A binder for this site on the bacterial ribonuclease VapC had to cover nonpolar side chains, including tryptophan, leucine, valine and proline, on a largely helical surface rich in arginine and other polar residues. Burying hydrocarbon is favorable, but any charged group stripped of water along the way needs a new partner.

The target sequence: MTDYILDTDTCIFWLKGSDRVDRRIRDVGPRALSIAVITECELYYGAYKSHRREQNIAVVDSLRRRVSTLHTSQETAPVYGALKADLSQRGEVLDDADILIASIALVHRRVLVTHNTKHFHRIPGLSIEDWV

The starting minibinder, 86 residues long: SKMESFIFFVFEVSSVFMRAEGMEDKDLVEILKRLMRRQMKVSSEGVREELQRAIEEIEKLPADKIAAALIDSFDRAVAIIAEEEQ

A model of the two together, with the target as the first chain:
């Protein structure tokens, strides 16, 4: 059984009505889905700055009740450091949140779902899919 | 399963809220009612009763209270489904 971690942009595509992402989510089932706590942080930020603040906060609350939340652990820190150093050495520019999500995906052995495949394809051990 | 069906329904409702920018409150309520009625057709009597109460409640609520009320209702519906599948 394959388990997935969605990056923030994939979550946003899904919530904004992407039929392609929705089909993949229906195919794999809700028990196979996870998001990182960092993605939750970003979704709450979007909710707090939106016109419909209270509504969007409630939506994020509801979403986090229905998918698995993946957290950092003691194992995540050295993975993050190694990955960031490797990307920096190769001249790759990737946001700290994306590096952290990739690190969480590696530690939890999840397939990372991202549309930003350019930067992630060369990370050893990281399985990626693009559902967009 | 009935649980998976309901969870996907919750995701669909969540998407409606996230896309509600610029939508009139009455249109939002009508879409939500339509989605809940569709889910009722594939739901047990206990879940149907919970969703019917939610439909009636959101007609009376200010728009900014609707999402929180539905989340509470959906938590109760999930609990009903979990008990039924035990």
């Amino acid at each position: 059984m394959t388990d997935y971690i969605l990056d923030t942009d994939t979550c946003i595509f899904w919530l904004k009505g992407s039929d392609r992402v929705d089909r993949r989510i229906r195919d794999v089932g809700p028990r196979a889905l996870s998001i990182a706590v960092i993605t939750e942080c970003e979704l709450y930020y979007g909710a707090y700055k939106s016109h419909r603040r209270e509504q969007n906060i409630a939506v994020v609350d509801s979403l986090r009740r229905r998918v698995s939340t993946l957290h950092t652990s003691q194992e995540t820190a050295p993975v993050y450091g190694a990955l960031k150093a490797d990307l920096s050495q190769r001249g790759e520019v990737l946001d700290d949140a994306d590096i952290l999500i990739a690190s969480i995906a590696l530690v939890h052995r999840r397939v990372l779902v991202t549309h930003n495949t350019k930067h992630f394809h060369r990370i050893p051990g990281l399985s990626i899919e693009d559902w967009v | 399963s009935k649980m998976e069906s309901f969870i996907f329904f919750v995701f669909e409702v969540s998407s409606v809220f996230m896309r509600a920018e610029g939508m009139e409150d009455k249109d939002l309520v009508e879409i939500l009612k339509r989605l809940m009625r569709r889910q009722m057709k594939v739901s047990s009597e206990g879940v149907r009763e919970e969703l019917q109460r939610a439909i009636e409640e959101i007609e009376k609520l200010p728009a900014d209270k609707i999402a929180a009320a539905l989340i509470d209702s959906f938590d109760r519906a999930v609990a009903i489904i979990a008990e039924e599948e035990q």

Every structure and every verdict on binding here came from computation, not experiment. Each variant was made from, and compared with, the best design at that point, called the parent. All changes were to the binder.

After L28S, the binder was predicted to bind more loosely. In its second helix, L28 had only grazed target R52 and Q55, and serine made no lasting contact. A new salt bridge from binder E12 to target R26 did not compensate. The leucine may have mattered more for supporting the binder's own fold.

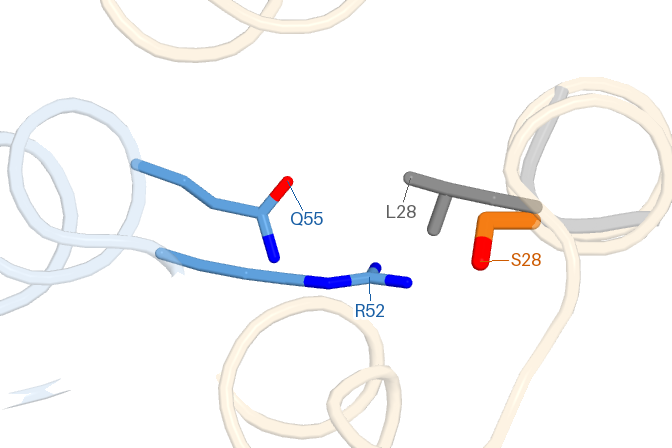
L28S near target R52 and Q55, with the old side chain gray, the new one orange and target residues blue. In every panel, a dashed line is a polar contact in that particular model; the discussion ignores those that don't recur across predictions.

The A20Q variant bound the target worse in the predictions. The loop alanine had scarcely reached target R52 and Q55, whereas glutamine rested against R52 and hydrogen-bonded to Q55. However, the backbone of binder M23 lost its hydrogen bond to R52, suggesting that the longer side chain disturbed the loop's fit.

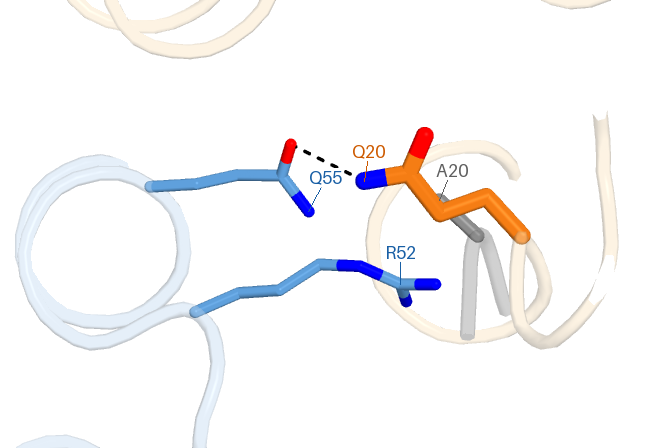
A20Q beside target R52 and Q55.

For F8E, predicted affinity was far lower than the parent's. F8, in the binder's first helix, had lain against target I25, R26 and P30, and the variant could not be placed reliably on the target. Even with an arginine nearby, this patch seemed to call for hydrocarbon rather than a carboxylate.

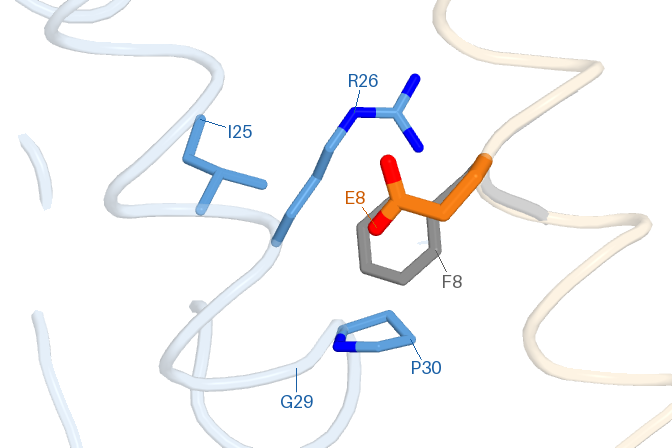
F8E overlaid on the parent's pose, with target I25, R26, G29 and P30.

I7S/M18Q brought a large loss in predicted complex formation. Binder I7 had covered target P30, while M18 had sat against target L15 and V59, its backbone hydrogen-bonded to K16. No dependable binding arrangement remained. Lost nonpolar packing was a likely cause, though the two changes could not be judged separately.

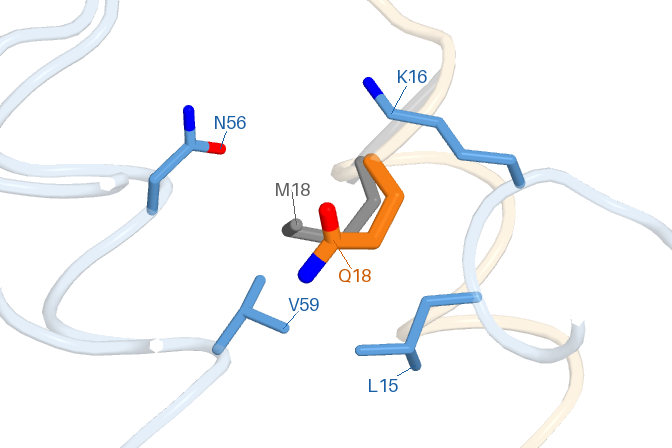
M18Q overlaid on the parent's pose, with target L15, K16, N56 and V59.

When F11V/S15R was applied, binding was expected to weaken. Binder F11 had touched target W14, P30 and R66, and valine kept only W14. At position 15, a hydrogen bond to the target's L15 backbone gave way to one with the W14 backbone, packing along L15, K16 and G17, and a salt bridge to D22. Binder F17 and M18 also lost backbone hydrogen bonds. The lost contacts apparently outweighed the new ones, but this pair alone could not assign blame.

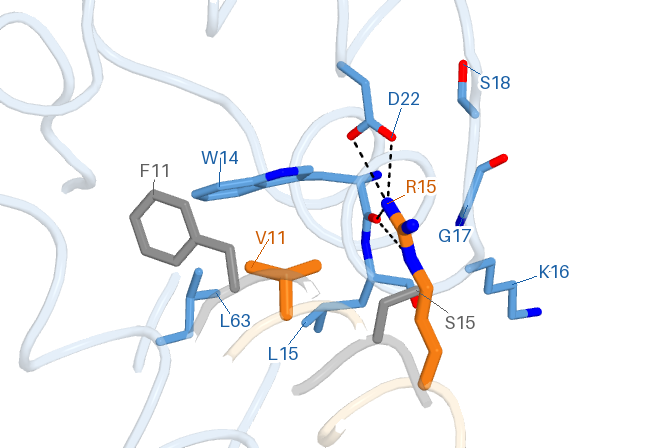
F11V/S15R with target W14, L15, K16, G17, S18, D22 and L63.

In the models, F8V looked like a worse binder than the parent. Valine still met target R26 and P30 but no longer I25, and binder M18 lost its backbone bond to target K16, although E12 paired with target R26. A short, beta-branched side chain may have suited both the patch and the helix poorly.

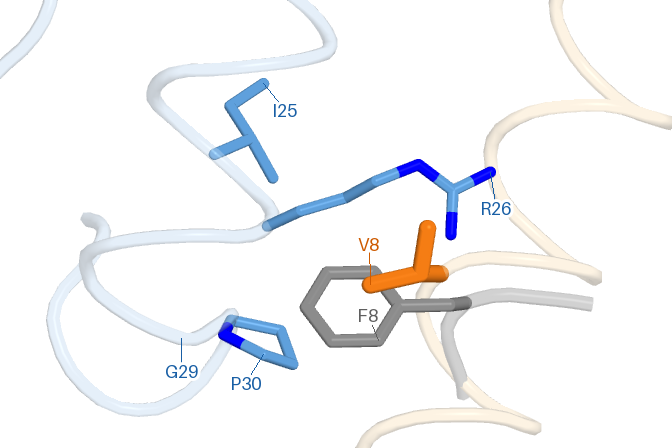
F8V facing target I25, R26, G29 and P30.

After R19Y, predicted binding was far looser. Binder R19 had leaned on target K16, and with tyrosine the complex had no trustworthy geometry. That modest contact hardly explained so large an effect, though a rigid ring may not have fitted where a flexible chain had.

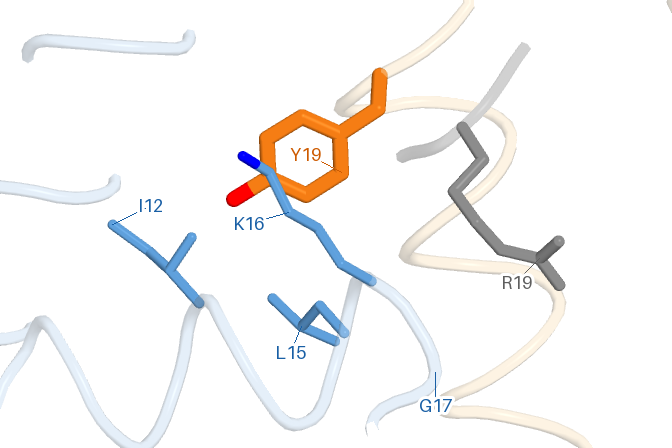
R19Y near target I12, L15, K16 and G17.

The F8L/A20S variant was predicted to bind far better and became the parent. Leucine kept target R26 and P30 while giving up I25, as valine had, so I25 contact from this position appeared dispensable. Serine hydrogen-bonded to target Q55 and, unlike glutamine, left binder M23 bonded to target R52. A helix-friendly nonpolar residue and a compact polar one were both plausible contributors, but neither was tested alone.

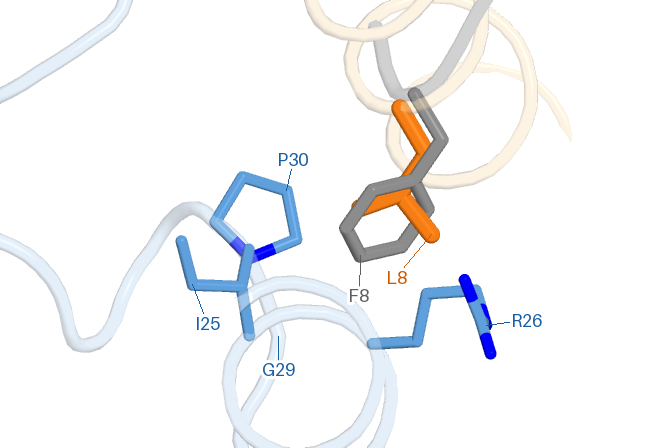
F8L facing target I25, R26, G29 and P30.

For M23D, computed affinity was lower than the new parent's. The loop methionine had used its backbone to hydrogen-bond to target R52, whereas aspartate held no stable contact despite its complementary charge. The change probably altered the loop's shape, and a new salt bridge between binder E21 and target K16 did not offset it.

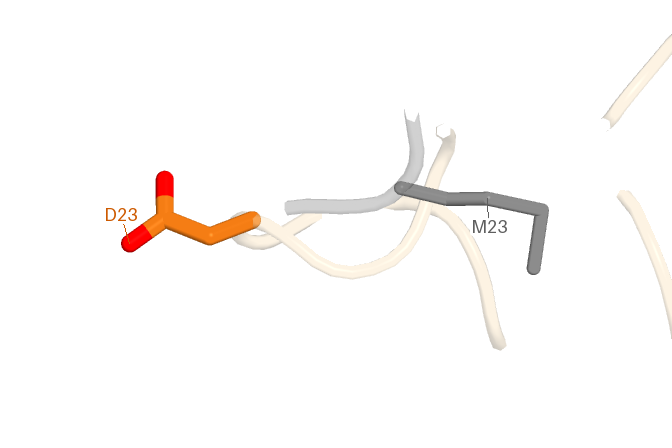
M23D, with the parent binder superimposed on the variant's pose.

E4D/I7N caused a large loss in modelled complex formation. Both positions still touched target P30, while D4 added a salt bridge to target R31 and N7 reached target R66. These contacts did not explain the result, although putting a polar amide in place of isoleucine may have carried a desolvation cost.

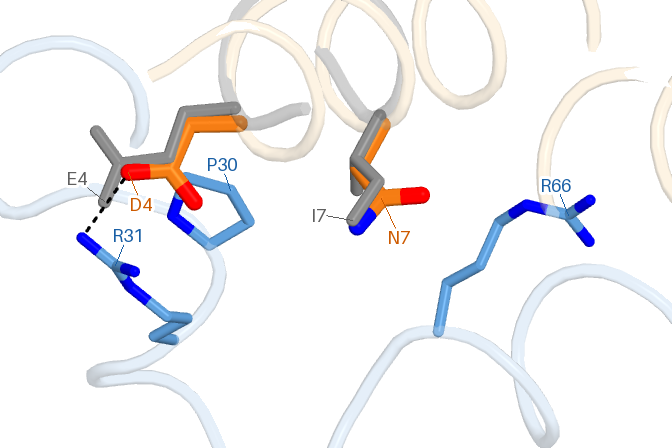
E4D/I7N with target P30, R31 and R66.

When S15R was applied alone, binding was expected to strengthen, and the change was kept. Serine had touched target L15 and bonded to its backbone. Arginine hydrogen-bonded to the backbones of target W14 and S18, lay against W14, L15 and D22, and formed salt bridges with D19 and D22. Its guanidinium group seemed well matched to these carbonyls and carboxylates. This pointed to F11V as the liability in the earlier pair, although the parents differed.

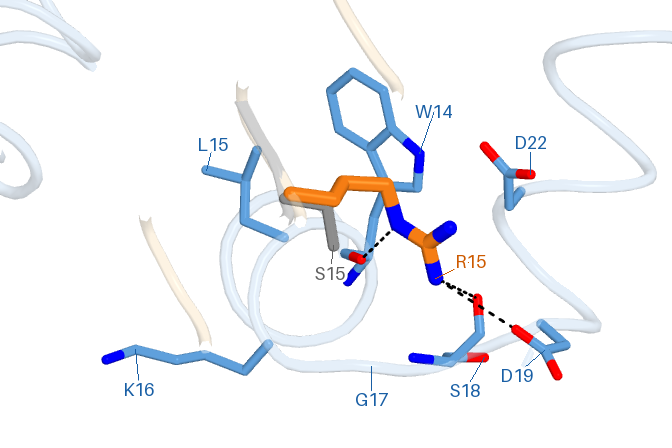
S15R among target W14, L15, K16, G17, S18, D19 and D22.

The D25E variant looked neither better nor worse than the parent in predicted binding and was not kept. Binder D25 had formed a salt bridge with target R52, which glutamate did not sustain. Meanwhile, binder S20 hydrogen-bonded to R52 and binder K65 paired with target E54, perhaps balancing the loss.

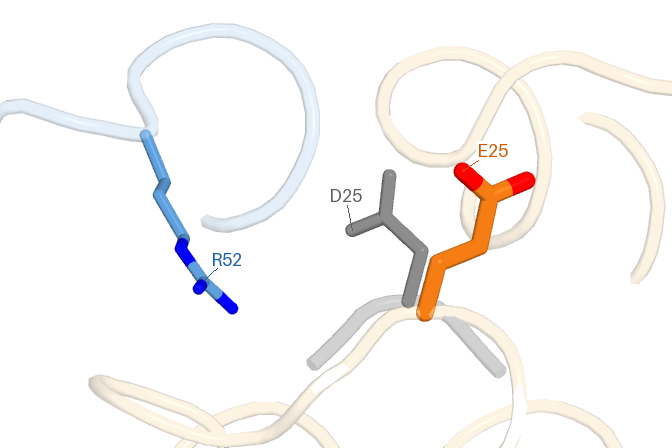
D25E near target R52.

After R15F, the binder was predicted to hold far more loosely, and no convincing placement emerged. Phenylalanine offered bulk but could replace neither the arginine's hydrogen bonds nor its salt bridges to target D19 and D22. Since serine had also been workable here, the site appeared to need a hydrogen-bond donor.

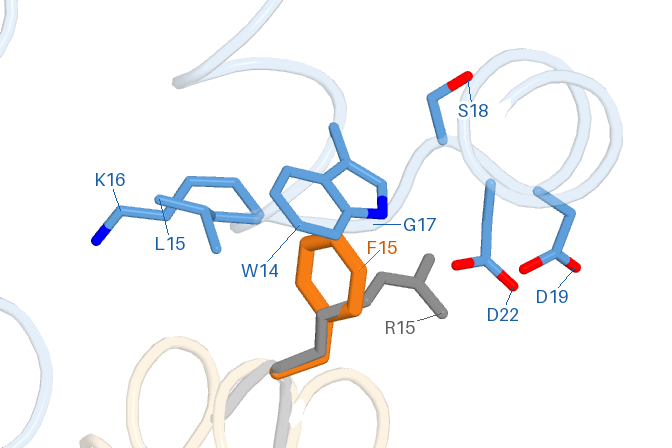
R15F overlaid on the parent's pose, with target W14, L15, S18, D19 and D22 among the residues shown.

The E12H/D75E variant bound about as well by computation, and the parent stayed. Histidine gave up the salt bridge from E12 to target R26 and only brushed that residue. In the binder's fourth helix, E75 preserved the bridges to target R65 and R66 and added packing against R65. The changes may each have been neutral, or they may have cancelled.

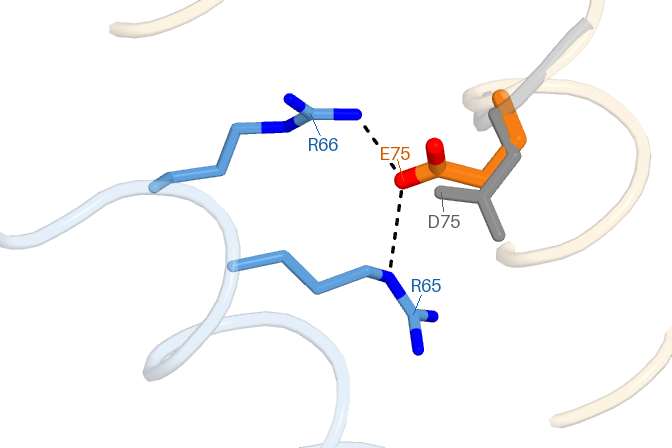
D75E beside target R65 and R66.

For I71F, predicted affinity was higher, and the change was carried forward. Isoleucine in the fourth helix had rested on target A58 and S62, and phenylalanine kept both while extending to V59. The broader ring probably covered this helical face more fully. Elsewhere, binder M18 gained contact with target N56, while F11 and S14 lost touch with target L33 and L63, respectively.

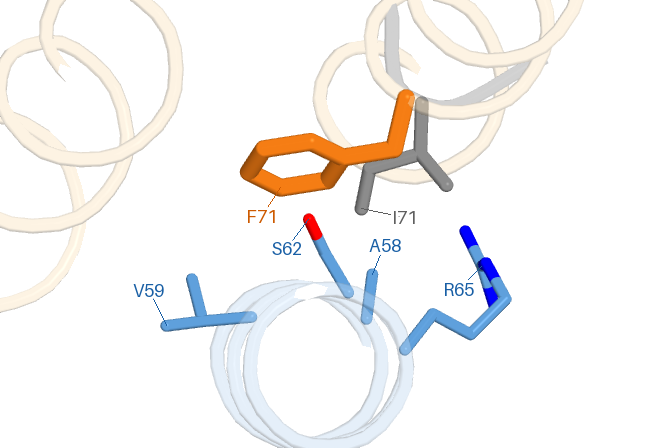
I71F with target A58, V59, S62 and R65.

F17R meant a large loss in predicted complex formation. Binder F17 had packed against target Q55 and V59, with a backbone hydrogen bond to Q55. Arginine still touched V59 and bonded to Q55, but the packing on Q55 disappeared, as did the bond from binder S20 to that residue. A flexible, charged chain seemed a poor substitute for the ring.

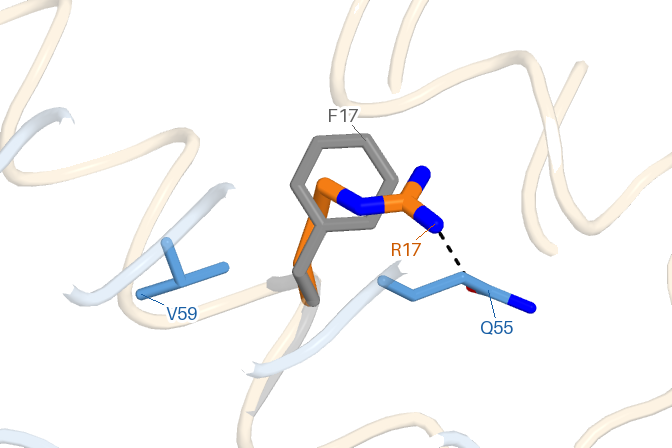
F17R beside target Q55 and V59.

The best design overall was F8L/S15R/A20S/I71F, which had a confidently modelled interface and was predicted to bind far better than the start.

Its sequence: SKMESFILFVFEVSRVFMRSEGMEDKDLVEILKRLMRRQMKVSSEGVREELQRAIEEIEKLPADKIAAALFDSFDRAVAIIAEEEQ

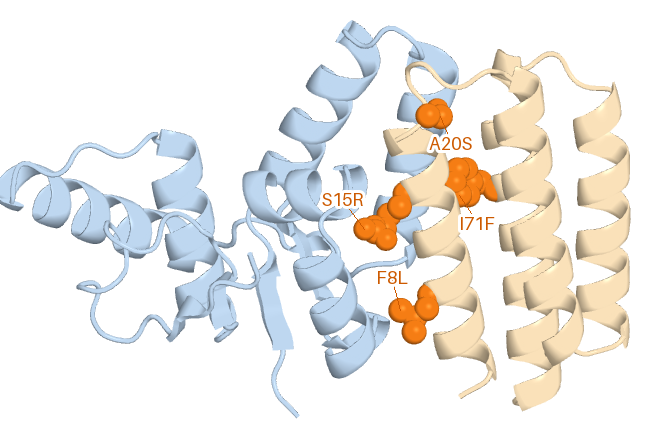
The final complex, with the target pale blue, the binder pale orange and side chains that differ from the start as orange spheres.

The predictions favored a nonpolar face on the binder's first helix: I7 and L8 over target P30, a large F11 among target W14, I25, L63 and V67, and F17 and M18 around target V59. An aromatic ring at binder position 71 extended that cover from the fourth helix. Among polar residues, they favored arginine at binder position 15, facing target D19, D22 and the neighboring backbone, and, together with L8, a small serine at position 20 bonded to target Q55. The favored designs also kept M23, with its backbone bond to target R52, and an acid at position 75 opposite target R65 and R66.

The predictions argued against glutamate or valine at binder position 8, arginine at 17, aromatic rings at 15 or 19, glutamine at 20, aspartate at 23 and serine at 28. Paired changes also cast doubt on shrinking F11 or making I7 or M18 polar. An added salt bridge or hydrogen bond was no guarantee of better predicted binding, particularly when existing packing or loop contacts were lost with it.